# Reshaping an antibody interface on HmoA

The target is the heme-degrading monooxygenase HmoA from Streptomycetaceae.

Target sequence: MVLEIAAMEIRAGAEDEFTAAYAEVRRSVLTHPGVHEIRLVRGVESTSRFMLLVEWEDVSTHEKFRQSEQFQTWRWTLAPYLAAPSQGEHYRDV

Starting antibody Fv, with H: for the heavy chain and L: for the light, each chain numbered sequentially: VH: DVQLQESGPSLVKPSQTLSLTCSVTGDSIDNDAWSWIRKFPGNRLEYMGYVNKRNAALYNPSLKSRISITRDTSKNQYYLDLNSVTTEDTATYYCANGELKYWGQGTLVTVSA VL: DIVLTQSPATLSVTPGNSVSLSCRASQSVYSDLHWYQQKSHESPRLLIKAASIRESGIPSRFSGSGSGTDFTLSINSVETEDFGMYFCQQFIDFPSTFGGGTKLEIK

Predicted complex (target, then binder):
């Protein structure tokens, strides 16, 4: 089990549309083999900053997901709202 | 199954707006994202942008605010508008789906005085 | 933007021989690297998606390998219909970018 954490900076004024778009695509990601949980949280201090949290079986499962139609739909749906490229990293419990 | 066809002028004068239509058959444009790509003389390909199923578009920053990609579901068409063209915009223009699997045949647009 | 550098620019080959085409990314694209063929007066044709997945209808003599920054398209036993331009493309980051291409020509 690894946790992906990705910061997502959203264009000012696009936050509500982003949240609605995320809601449309999250279910298809959550049903992909080896995805255990997905959460999106919004900054309280920085209201255009979001953090995506995804629990993967392992890193190779995330890499396999990036070859799927679900990932293509995810990317094309959400990318128009981003103010900057999003990057994620994987973490383990200590 | 899915077929795309570009249409529009082959010659545009500098400072004018280049407007192209992509007609899609064999599927609804509501089922995918839709892209424009161009190929310059010398074989350089440039991804121009796309419009998605929610009518949200993302454009290559190299085109700044000159580009607009829109769609019309009732006609099953989507469109490219590129304003303030120069001779450097001379290229073959392609429409394609989001995965760049289905491509139109391309249309050469020449920008010349 | 992610720069994709293809080498060689031109590759001359006798039909029946095997070749490898290289694509190097300026930063990791993981496995999000796709290969296209474009013949004269035709639109690009998708050959390989996600570094190694052959598209339906693409002959088995085409294969892709690599991850991260270094990718290879291999053509075993080149046939005369294989001559033309080959491009790599990434869409891990926006804008999508293409390599400068490799021209495969008859020796």
């Amino acid at each position: 089990m690894v946790l992906e954490i990705a910061a997502m900076e959203i264009r000012a004024g696009a936050e509500d549309e982003f949240t609605a778009a995320y809601a449309e695509v999250r279910r298809s990601v959550l049903t992909h083999p080896g995805v255990h949980e997905i959460r999106l949280v919004r900054g309280v201090e920085s209201t255009s900053r979001f953090m995506l949290l995804v629990e993967w079986e392992d890193v190779s499962t995330h890499e396999k997901f990036r070859q799927s139609e679900q990932f293509q739909t995810w990317r094309w749906t959400l990318a128009p709202y981003l103010a900057a490229p999003s990057q994620g990293e994987h973490y383990r419990d200590v | 199954d899915v077929q795309l066809q570009e249409s529009g002028p082959s010659l545009v004068k500098p400072s004018q707006t280049l407007s192209l239509t992509c007609s899609v058959t064999g599927d609804s444009i509501d089922n995918d994202a839709w892209s424009w790509i161009r190929k310059f003389p010398g074989n350089r390909l440039e991804y121009m942008g796309y419009v998605n199923k929610r009518n949200a578009a993302l454009y290559n920053p190299s085109l700044k605010s000159r580009i607009s990609i829109t769609r019309d579901t009732s006609k099953n068409q989507y469109y490219l508008d590129l304003n303030s063209v120069t001779t450097e915009d001379t290229a073959t223009y392609y429409c394609a789906n989001g995965e760049l699997k289905y491509w139109g045949q391309g249309t050469l647009v020449t920008v010349s005085a | 933007d992610i720069v994709l550098t293809q080498s060689p620019a031109t590759l001359s080959v006798t039909p029946g021989n095997s070749v490898s085409l290289s694509c190097r990314a300026s930063q990791s694209v993981y496995s999000d690297l796709h290969w296209y063929q474009q013949k004269s007066h035709e639109s690009p044709r998708l050959l390989i998606k996600a570094a190694s997945i052959r598209e339906s209808g693409i002959p088995s003599r085409f294969s892709g390998s690599g991850s991260g920054t270094d990718f290879t398209l291999s053509i075993n036993s080149v046939e005369t219909e294989d001559f033309g331009m080959y491009f790599c493309q990434q869409f891990i980051d926006f804008p999508s970018t293409f390599g400068g291409g490799t021209k495969l020509e008859i020796k």

Every structure and every ranking below is computed from models, not measured at the bench.

## Trial 1: H:Y50L/H:R54N

The first candidate makes two swaps in CDR-H2, Y50 to leucine and R54 to asparagine. It ranks worse than the starting design, which stays the running best. Before the change, H:Y50 hydrogen-bonds through its side chain to the backbone of the target's W76 and lies against W76 and P80. H:R54 forms a salt bridge with the target's E24 and covers A21. Neither replacement is placed reliably in the model, so its new contacts cannot be read. A likely reason is lost chemistry: leucine cannot make the hydrogen bond, and asparagine has no charge to offer E24.

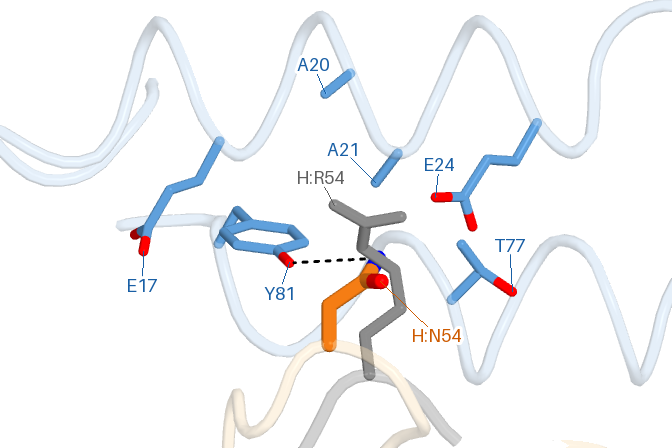
Close-up of H:R54N near target residues E17, A20, A21 and E24, with the old side chain gray, the new one orange and the target blue. Each close-up shows one of several predicted models, with close polar atoms joined by dashes; the text counts only contacts that most of the models share.

## Trial 2: H:Y50V/H:A56H

Again from the starting design, this candidate puts valine at H:50 and histidine at H:56, also in CDR-H2. Its predicted affinity decreases sharply, and the running best does not change. H:A56 is a small residue nestled against the target's P80 and Y81, while H:Y50 has the W76 and P80 contacts described above. Both new side chains are modelled without a dependable position. Valine, small and nonpolar, cannot replace tyrosine's hydrogen bond, which may be part of the loss; the share due to histidine is unknown.

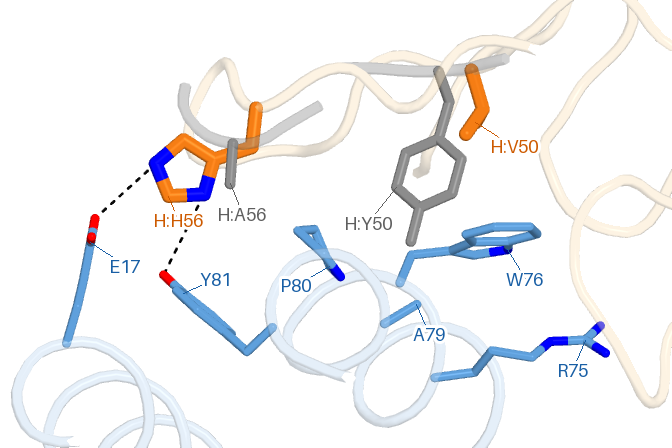
Close-up of H:Y50V and H:A56H beside target residues W76, A79, P80 and Y81.

## Trial 3: H:A57S/L:D32W

Here H:A57, at the edge of CDR-H2, becomes serine, and L:D32 in CDR-L1 becomes tryptophan. The candidate scores about level with the running best and is not carried forward. At H:57, both alanine and serine only graze the target's P80. L:D32 has a slight contact with R75, whereas L:W32 hydrogen-bonds to the backbone of R66 and spreads over R66, Q67, F71 and Q72. Elsewhere, H:N52 loses its hydrogen bond to the W76 backbone and H:E99 leaves W76, though H:Y47 and L:F91 now reach that residue. The gains and losses may roughly cancel.

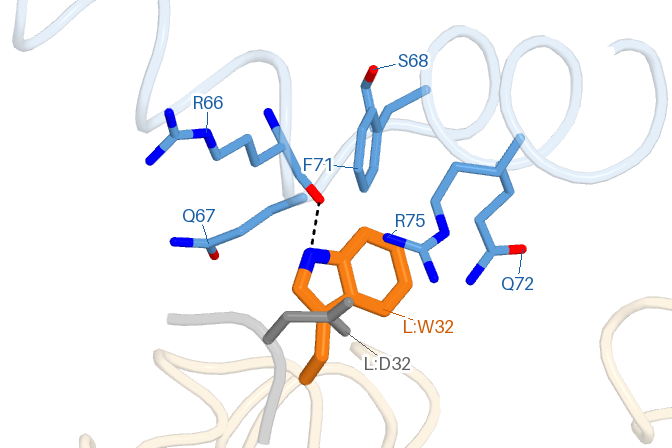
Close-up of L:D32W with target residues R66, Q67, F71 and Q72.

## Trial 4: H:N52T/L:F91T

This candidate swaps H:N52 in CDR-H2 and L:F91 in CDR-L3, both to threonine. It ranks better and becomes the running best, so both swaps are kept. H:N52 gives up a hydrogen bond to the backbone of the target's W76, and H:T52 only brushes W76 and P80. L:F91 lies against R75 and bonds to it through its own backbone; L:T91 keeps that backbone bond and adds a hydrogen bond to R75. Nearby, the unchanged L:D32 now forms a salt bridge with R66. A polar side chain plausibly suits the charged R75 better than an aromatic ring, but the two swaps are not separated.

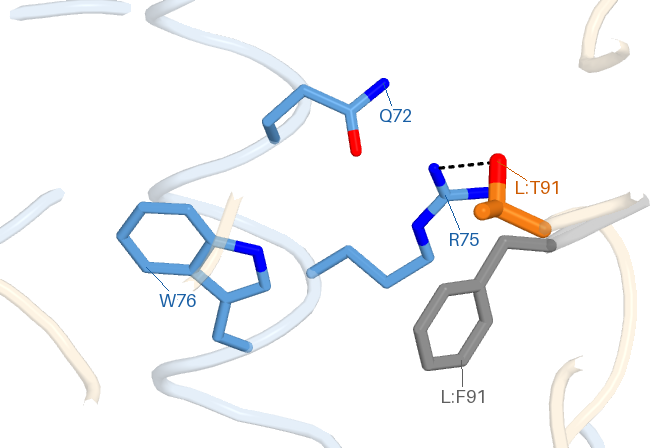
Close-up of L:F91T with target residues Q72, R75 and W76.

## Trial 5: H:E99Q/L:S52N

Next, H:E99 in CDR-H3 becomes glutamine and L:S52 in CDR-L2 becomes asparagine. The pair is superior by the score, and both swaps join the running best. H:E99 sits close to the target's E69, negative beside negative, while touching Q72 and W76. H:Q99 rests against E69 and Q72 without the charge. L:S52 has no lasting contact, whereas L:N52 hydrogen-bonds to Q67, and its neighbor L:A50 gains a backbone hydrogen bond to the same residue. Relief of the like-charge clash is a reasonable inference, with the new polar contacts at Q67 as a possible second contribution.

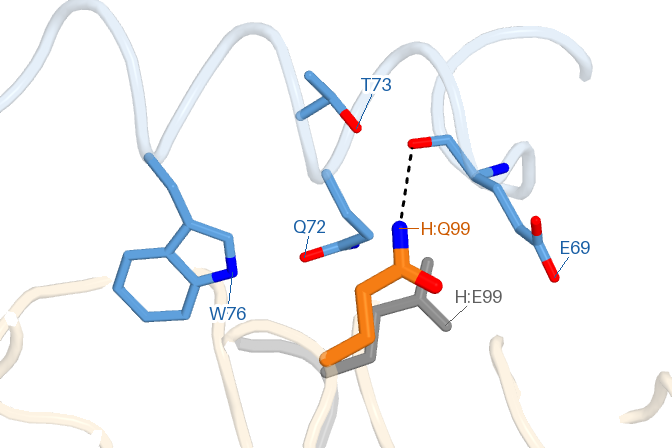
Close-up of H:E99Q near target residues E69, Q72 and W76.

## Trial 6: H:G98S/L:I92M

The swaps are H:G98 in CDR-H3 to serine and L:I92 in CDR-L3 to methionine. The result is essentially a tie, so the running best stands. H:G98 donates or accepts nothing through a side chain, since it has none; its backbone hydrogen-bonds to the target's W76. H:S98 trades that bond for contact with W76's surface. L:I92 bonds to R75 through its backbone, while L:M92 makes only faint contact with R66, R75 and Q87. Exchanging one modest contact for another may explain the small net effect.

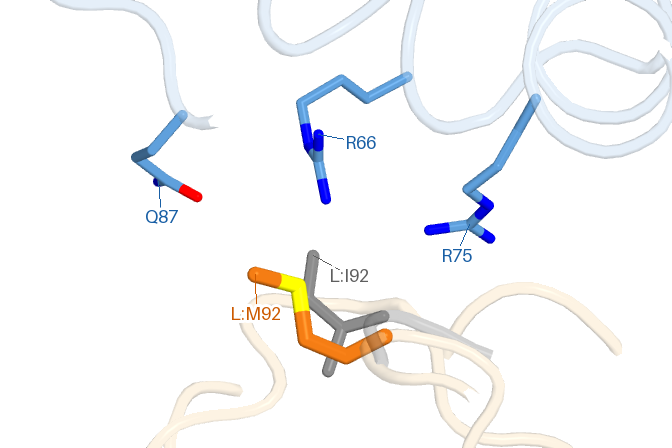
Close-up of L:I92M with target residues R66, R75 and Q87.

## Trial 7: L:N52Q/L:T91S

This candidate lengthens L:N52 to glutamine in CDR-L2 and trims L:T91 to serine in CDR-L3. It is inferior by the score, and neither swap is kept. L:N52 hydrogen-bonds to the target's Q67; L:Q52 has no stable contact, and L:A50 loses its backbone bond to Q67 as well. L:S91 retains the backbone bond to R75 that L:T91 had. Since glutamine carries the same amide as asparagine on a longer chain, side-chain length may matter at L:52.

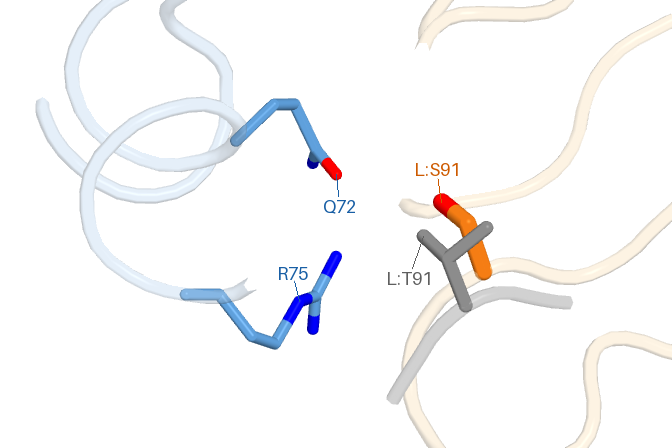
Close-up of L:T91S near target residues Q72 and R75.

## Trial 8: H:L58T/L:A50V

Now H:L58 in CDR-H2 becomes threonine and L:A50 in CDR-L2 becomes valine. The combination is computed to be strongly unfavorable, and the running best remains. H:L58 covers the target's A79 and P80, a nonpolar patch that H:T58 hardly meets. L:V50 still touches Q67 but loses the backbone hydrogen bond made by L:A50. L:N52 also drops its bond to Q67, and H:Q99 moves off E69. Replacing a greasy side chain with a smaller, more polar one probably hurts at A79 and P80, though L:A50V may share the blame.

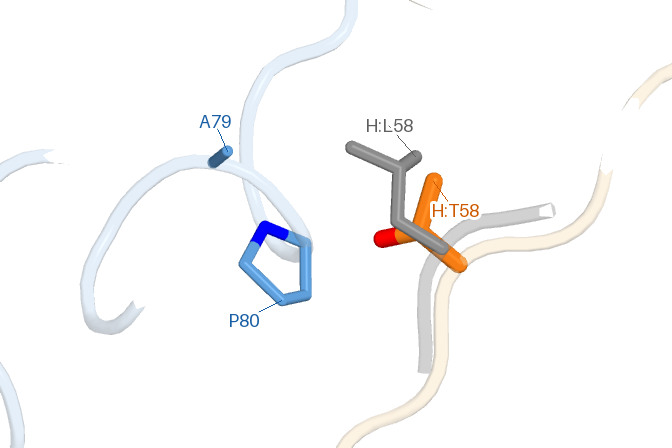
Close-up of H:L58T against target residues A79 and P80.

## Trial 9: H:A57V/L:I92H

This candidate has valine at H:57 in CDR-H2 and histidine at L:92 in CDR-L3. Predicted affinity increases, and both swaps enter the running best. The contacts hardly change: H:V57 grazes the target's P80 just as H:A57 does, and L:H92 keeps the backbone hydrogen bond to R75 that L:I92 makes. The listed contacts therefore do not explain the gain, and nothing here shows which swap supplies it.

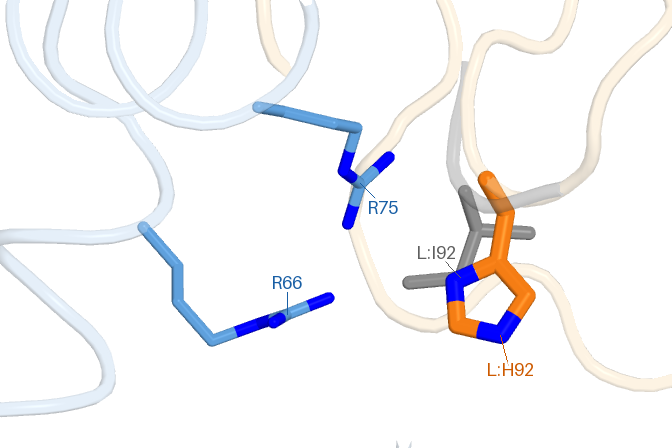
Close-up of L:I92H with target residues R66 and R75.

## Trial 10: H:Y50L/H:G98F

H:Y50 is swapped for leucine once more, now alongside phenylalanine at H:98 in CDR-H3. The candidate ranks far worse and is set aside. H:F98 gains contact with the target's Q72 and W76, where H:G98 has only a light touch on W76. H:L50, however, has no lasting target contact, so tyrosine's hydrogen bond to the W76 backbone and its cover over W76 and P80 both vanish. That loss likely outweighs the added aromatic surface.

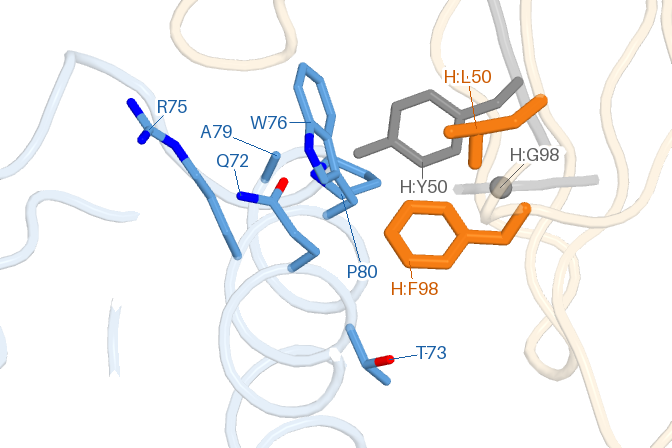
Close-up of H:Y50L and H:G98F around target residues Q72, W76 and P80.

## Trial 11: H:Q99P/L:D93S

Proline replaces H:Q99 in CDR-H3, and serine replaces L:D93 in CDR-L3. By the score this candidate is neither superior nor inferior, and the running best stays. H:Q99 now hydrogen-bonds to the backbone of the target's E69 and rests against E69, Q72 and W76; H:P99 keeps only W76. L:93 has no stable contact with either residue. The glutamine's contacts thus seem less valuable than they look.

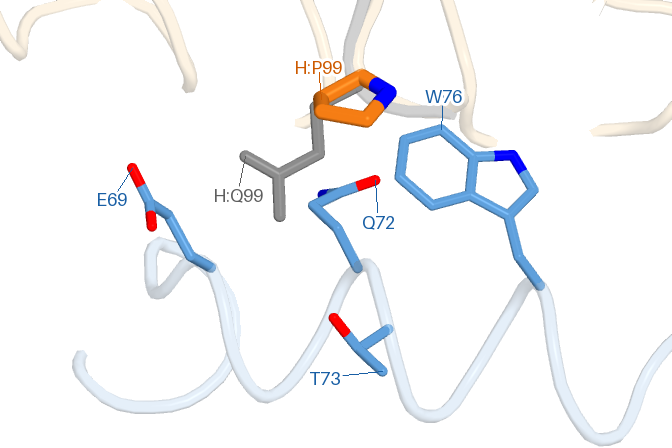
Close-up of H:Q99P near target residues E69, Q72 and W76.

## Trial 12: H:G98I/L:D93S

L:D93S returns, this time with isoleucine at H:98. The ranking is about the same, so nothing is carried forward. H:I98 lies against the target's W76, which H:T52 also meets, and H:K53 gains a salt bridge with E24. Against that, H:Q99 loses its contact with E69. These changes may offset one another.

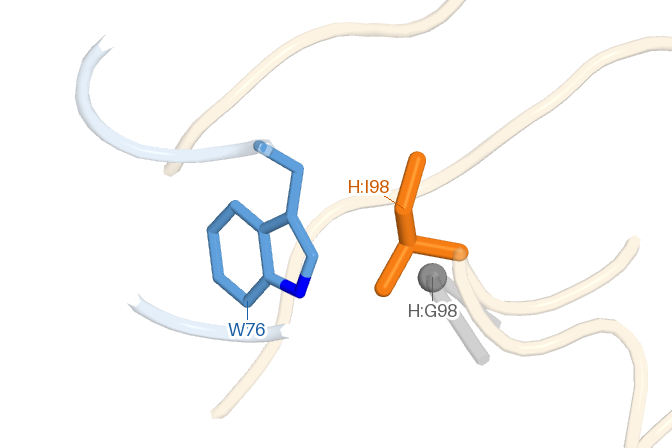
Close-up of H:G98I against target residue W76.

## Trial 13: H:G98I/H:Q99G

Isoleucine at H:98 is now joined by glycine at H:99, both in CDR-H3. Predicted affinity holds roughly steady, and the running best is unchanged. H:I98 again covers the target's W76, while H:G99 abandons every contact H:Q99 had with E69, Q72 and W76. Nonpolar contact from isoleucine may compensate for the missing glutamine.

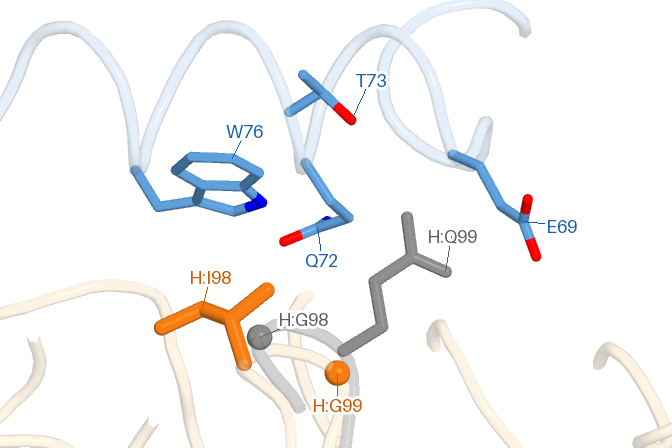
Close-up of H:Q99G and H:G98I near target residues E69, Q72 and W76.

## Trial 14: H:R54I/L:K49G

This candidate removes two positive charges: H:R54 in CDR-H2 becomes isoleucine, and L:K49 in the light-chain framework becomes glycine. It is computed to be highly unfavorable, and the running best stays. H:R54 forms salt bridges with the target's E17 and E24 and lies along A20 and A21; H:I54 touches only A21 and Y81. L:K49 has a salt bridge with E69, and L:G49 has no stable contact. Losing positive charge opposite acidic residues is the probable cause, with the two positions unresolved.

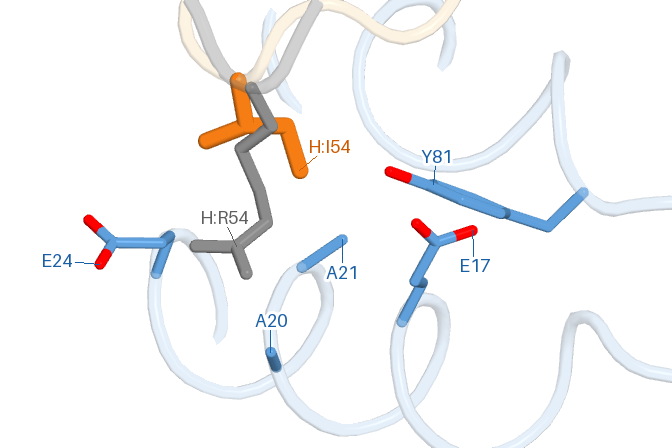
Close-up of H:R54I with target residues E17, A20, A21 and E24.

## Trial 15: H:T52Y/H:G98E

Tyrosine goes in at H:52 in CDR-H2 and glutamate at H:98 in CDR-H3. The candidate ranks far worse, leaving the running best in place. H:T52 only skims the target's W76 and P80, while H:Y52 settles on T77. H:E98 hydrogen-bonds to W76 and lies against it. Yet H:R54 loses its salt bridge with E17 and its contact with A20 and A21. The bulk of tyrosine may disturb its neighbor H:R54, but the glutamate could also contribute.

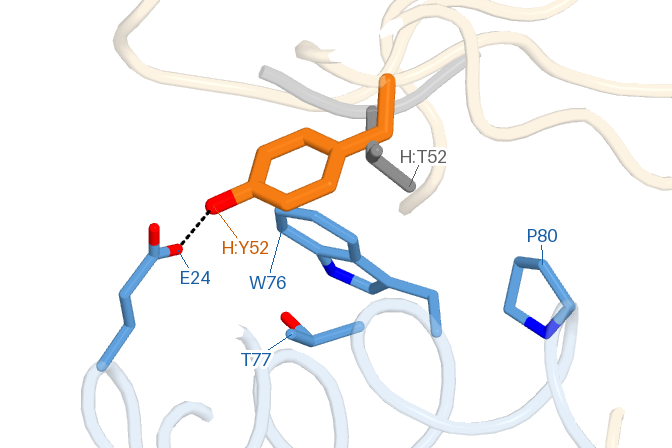
Close-up of H:T52Y with target residues W76, T77 and P80.

## The overall best

The best design is the candidate from trial 9, carrying H:N52T, H:A57V, H:E99Q, L:S52N, L:F91T and L:I92H. It ranks far better than the starting design, and its interface is modelled with confidence.

Final design: VH: DVQLQESGPSLVKPSQTLSLTCSVTGDSIDNDAWSWIRKFPGNRLEYMGYVTKRNAVLYNPSLKSRISITRDTSKNQYYLDLNSVTTEDTATYYCANGQLKYWGQGTLVTVSA VL: DIVLTQSPATLSVTPGNSVSLSCRASQSVYSDLHWYQQKSHESPRLLIKAANIRESGIPSRFSGSGSGTDFTLSINSVETEDFGMYFCQQTHDFPSTFGGGTKLEIK

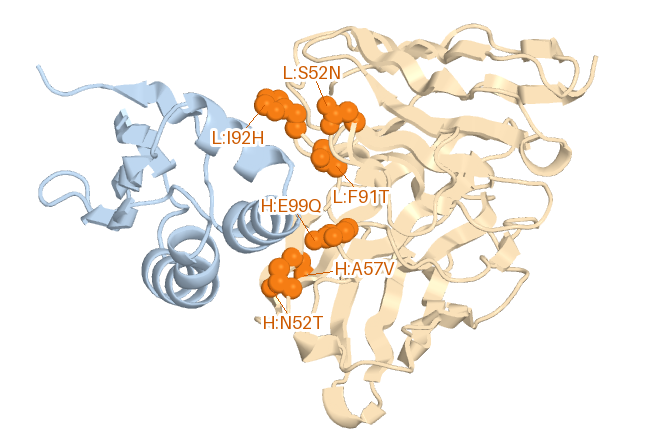
The whole final complex, with the target pale blue, the binder pale orange and the side chains that differ from the start as orange spheres.

## What this target wants from a binder

The predictions favor a heavy chain that anchors on W76 and the nonpolar patch beside it. Tyrosine at H:50 looks most important: each candidate that replaces it with leucine or valine ranks worse, although always with a second swap. Leucine at H:58 suits A79 and P80, and arginine at H:54 suits the acidic pair E17 and E24; here too the evidence comes from paired swaps.

Around E69, the predictions favor avoiding negative charge. Glutamine, proline and glycine at H:99 perform similarly in their pairings, so removing the glutamate appears to matter more than the contacts of its replacement. Lysine at L:49 fits the same logic. H:98 tolerates serine or isoleucine, with no clear gain.

On the light chain, the favored choices are asparagine at L:52, facing Q67, and threonine at L:91, facing R75. Small alanine at L:50 keeps a backbone bond to Q67. Histidine at L:92 belongs to a favorable pair, but its benefit remains unexplained. The general caution is to avoid trading an established anchor for new surface contact: extra aromatic bulk at H:98 does not rescue the loss of H:Y50.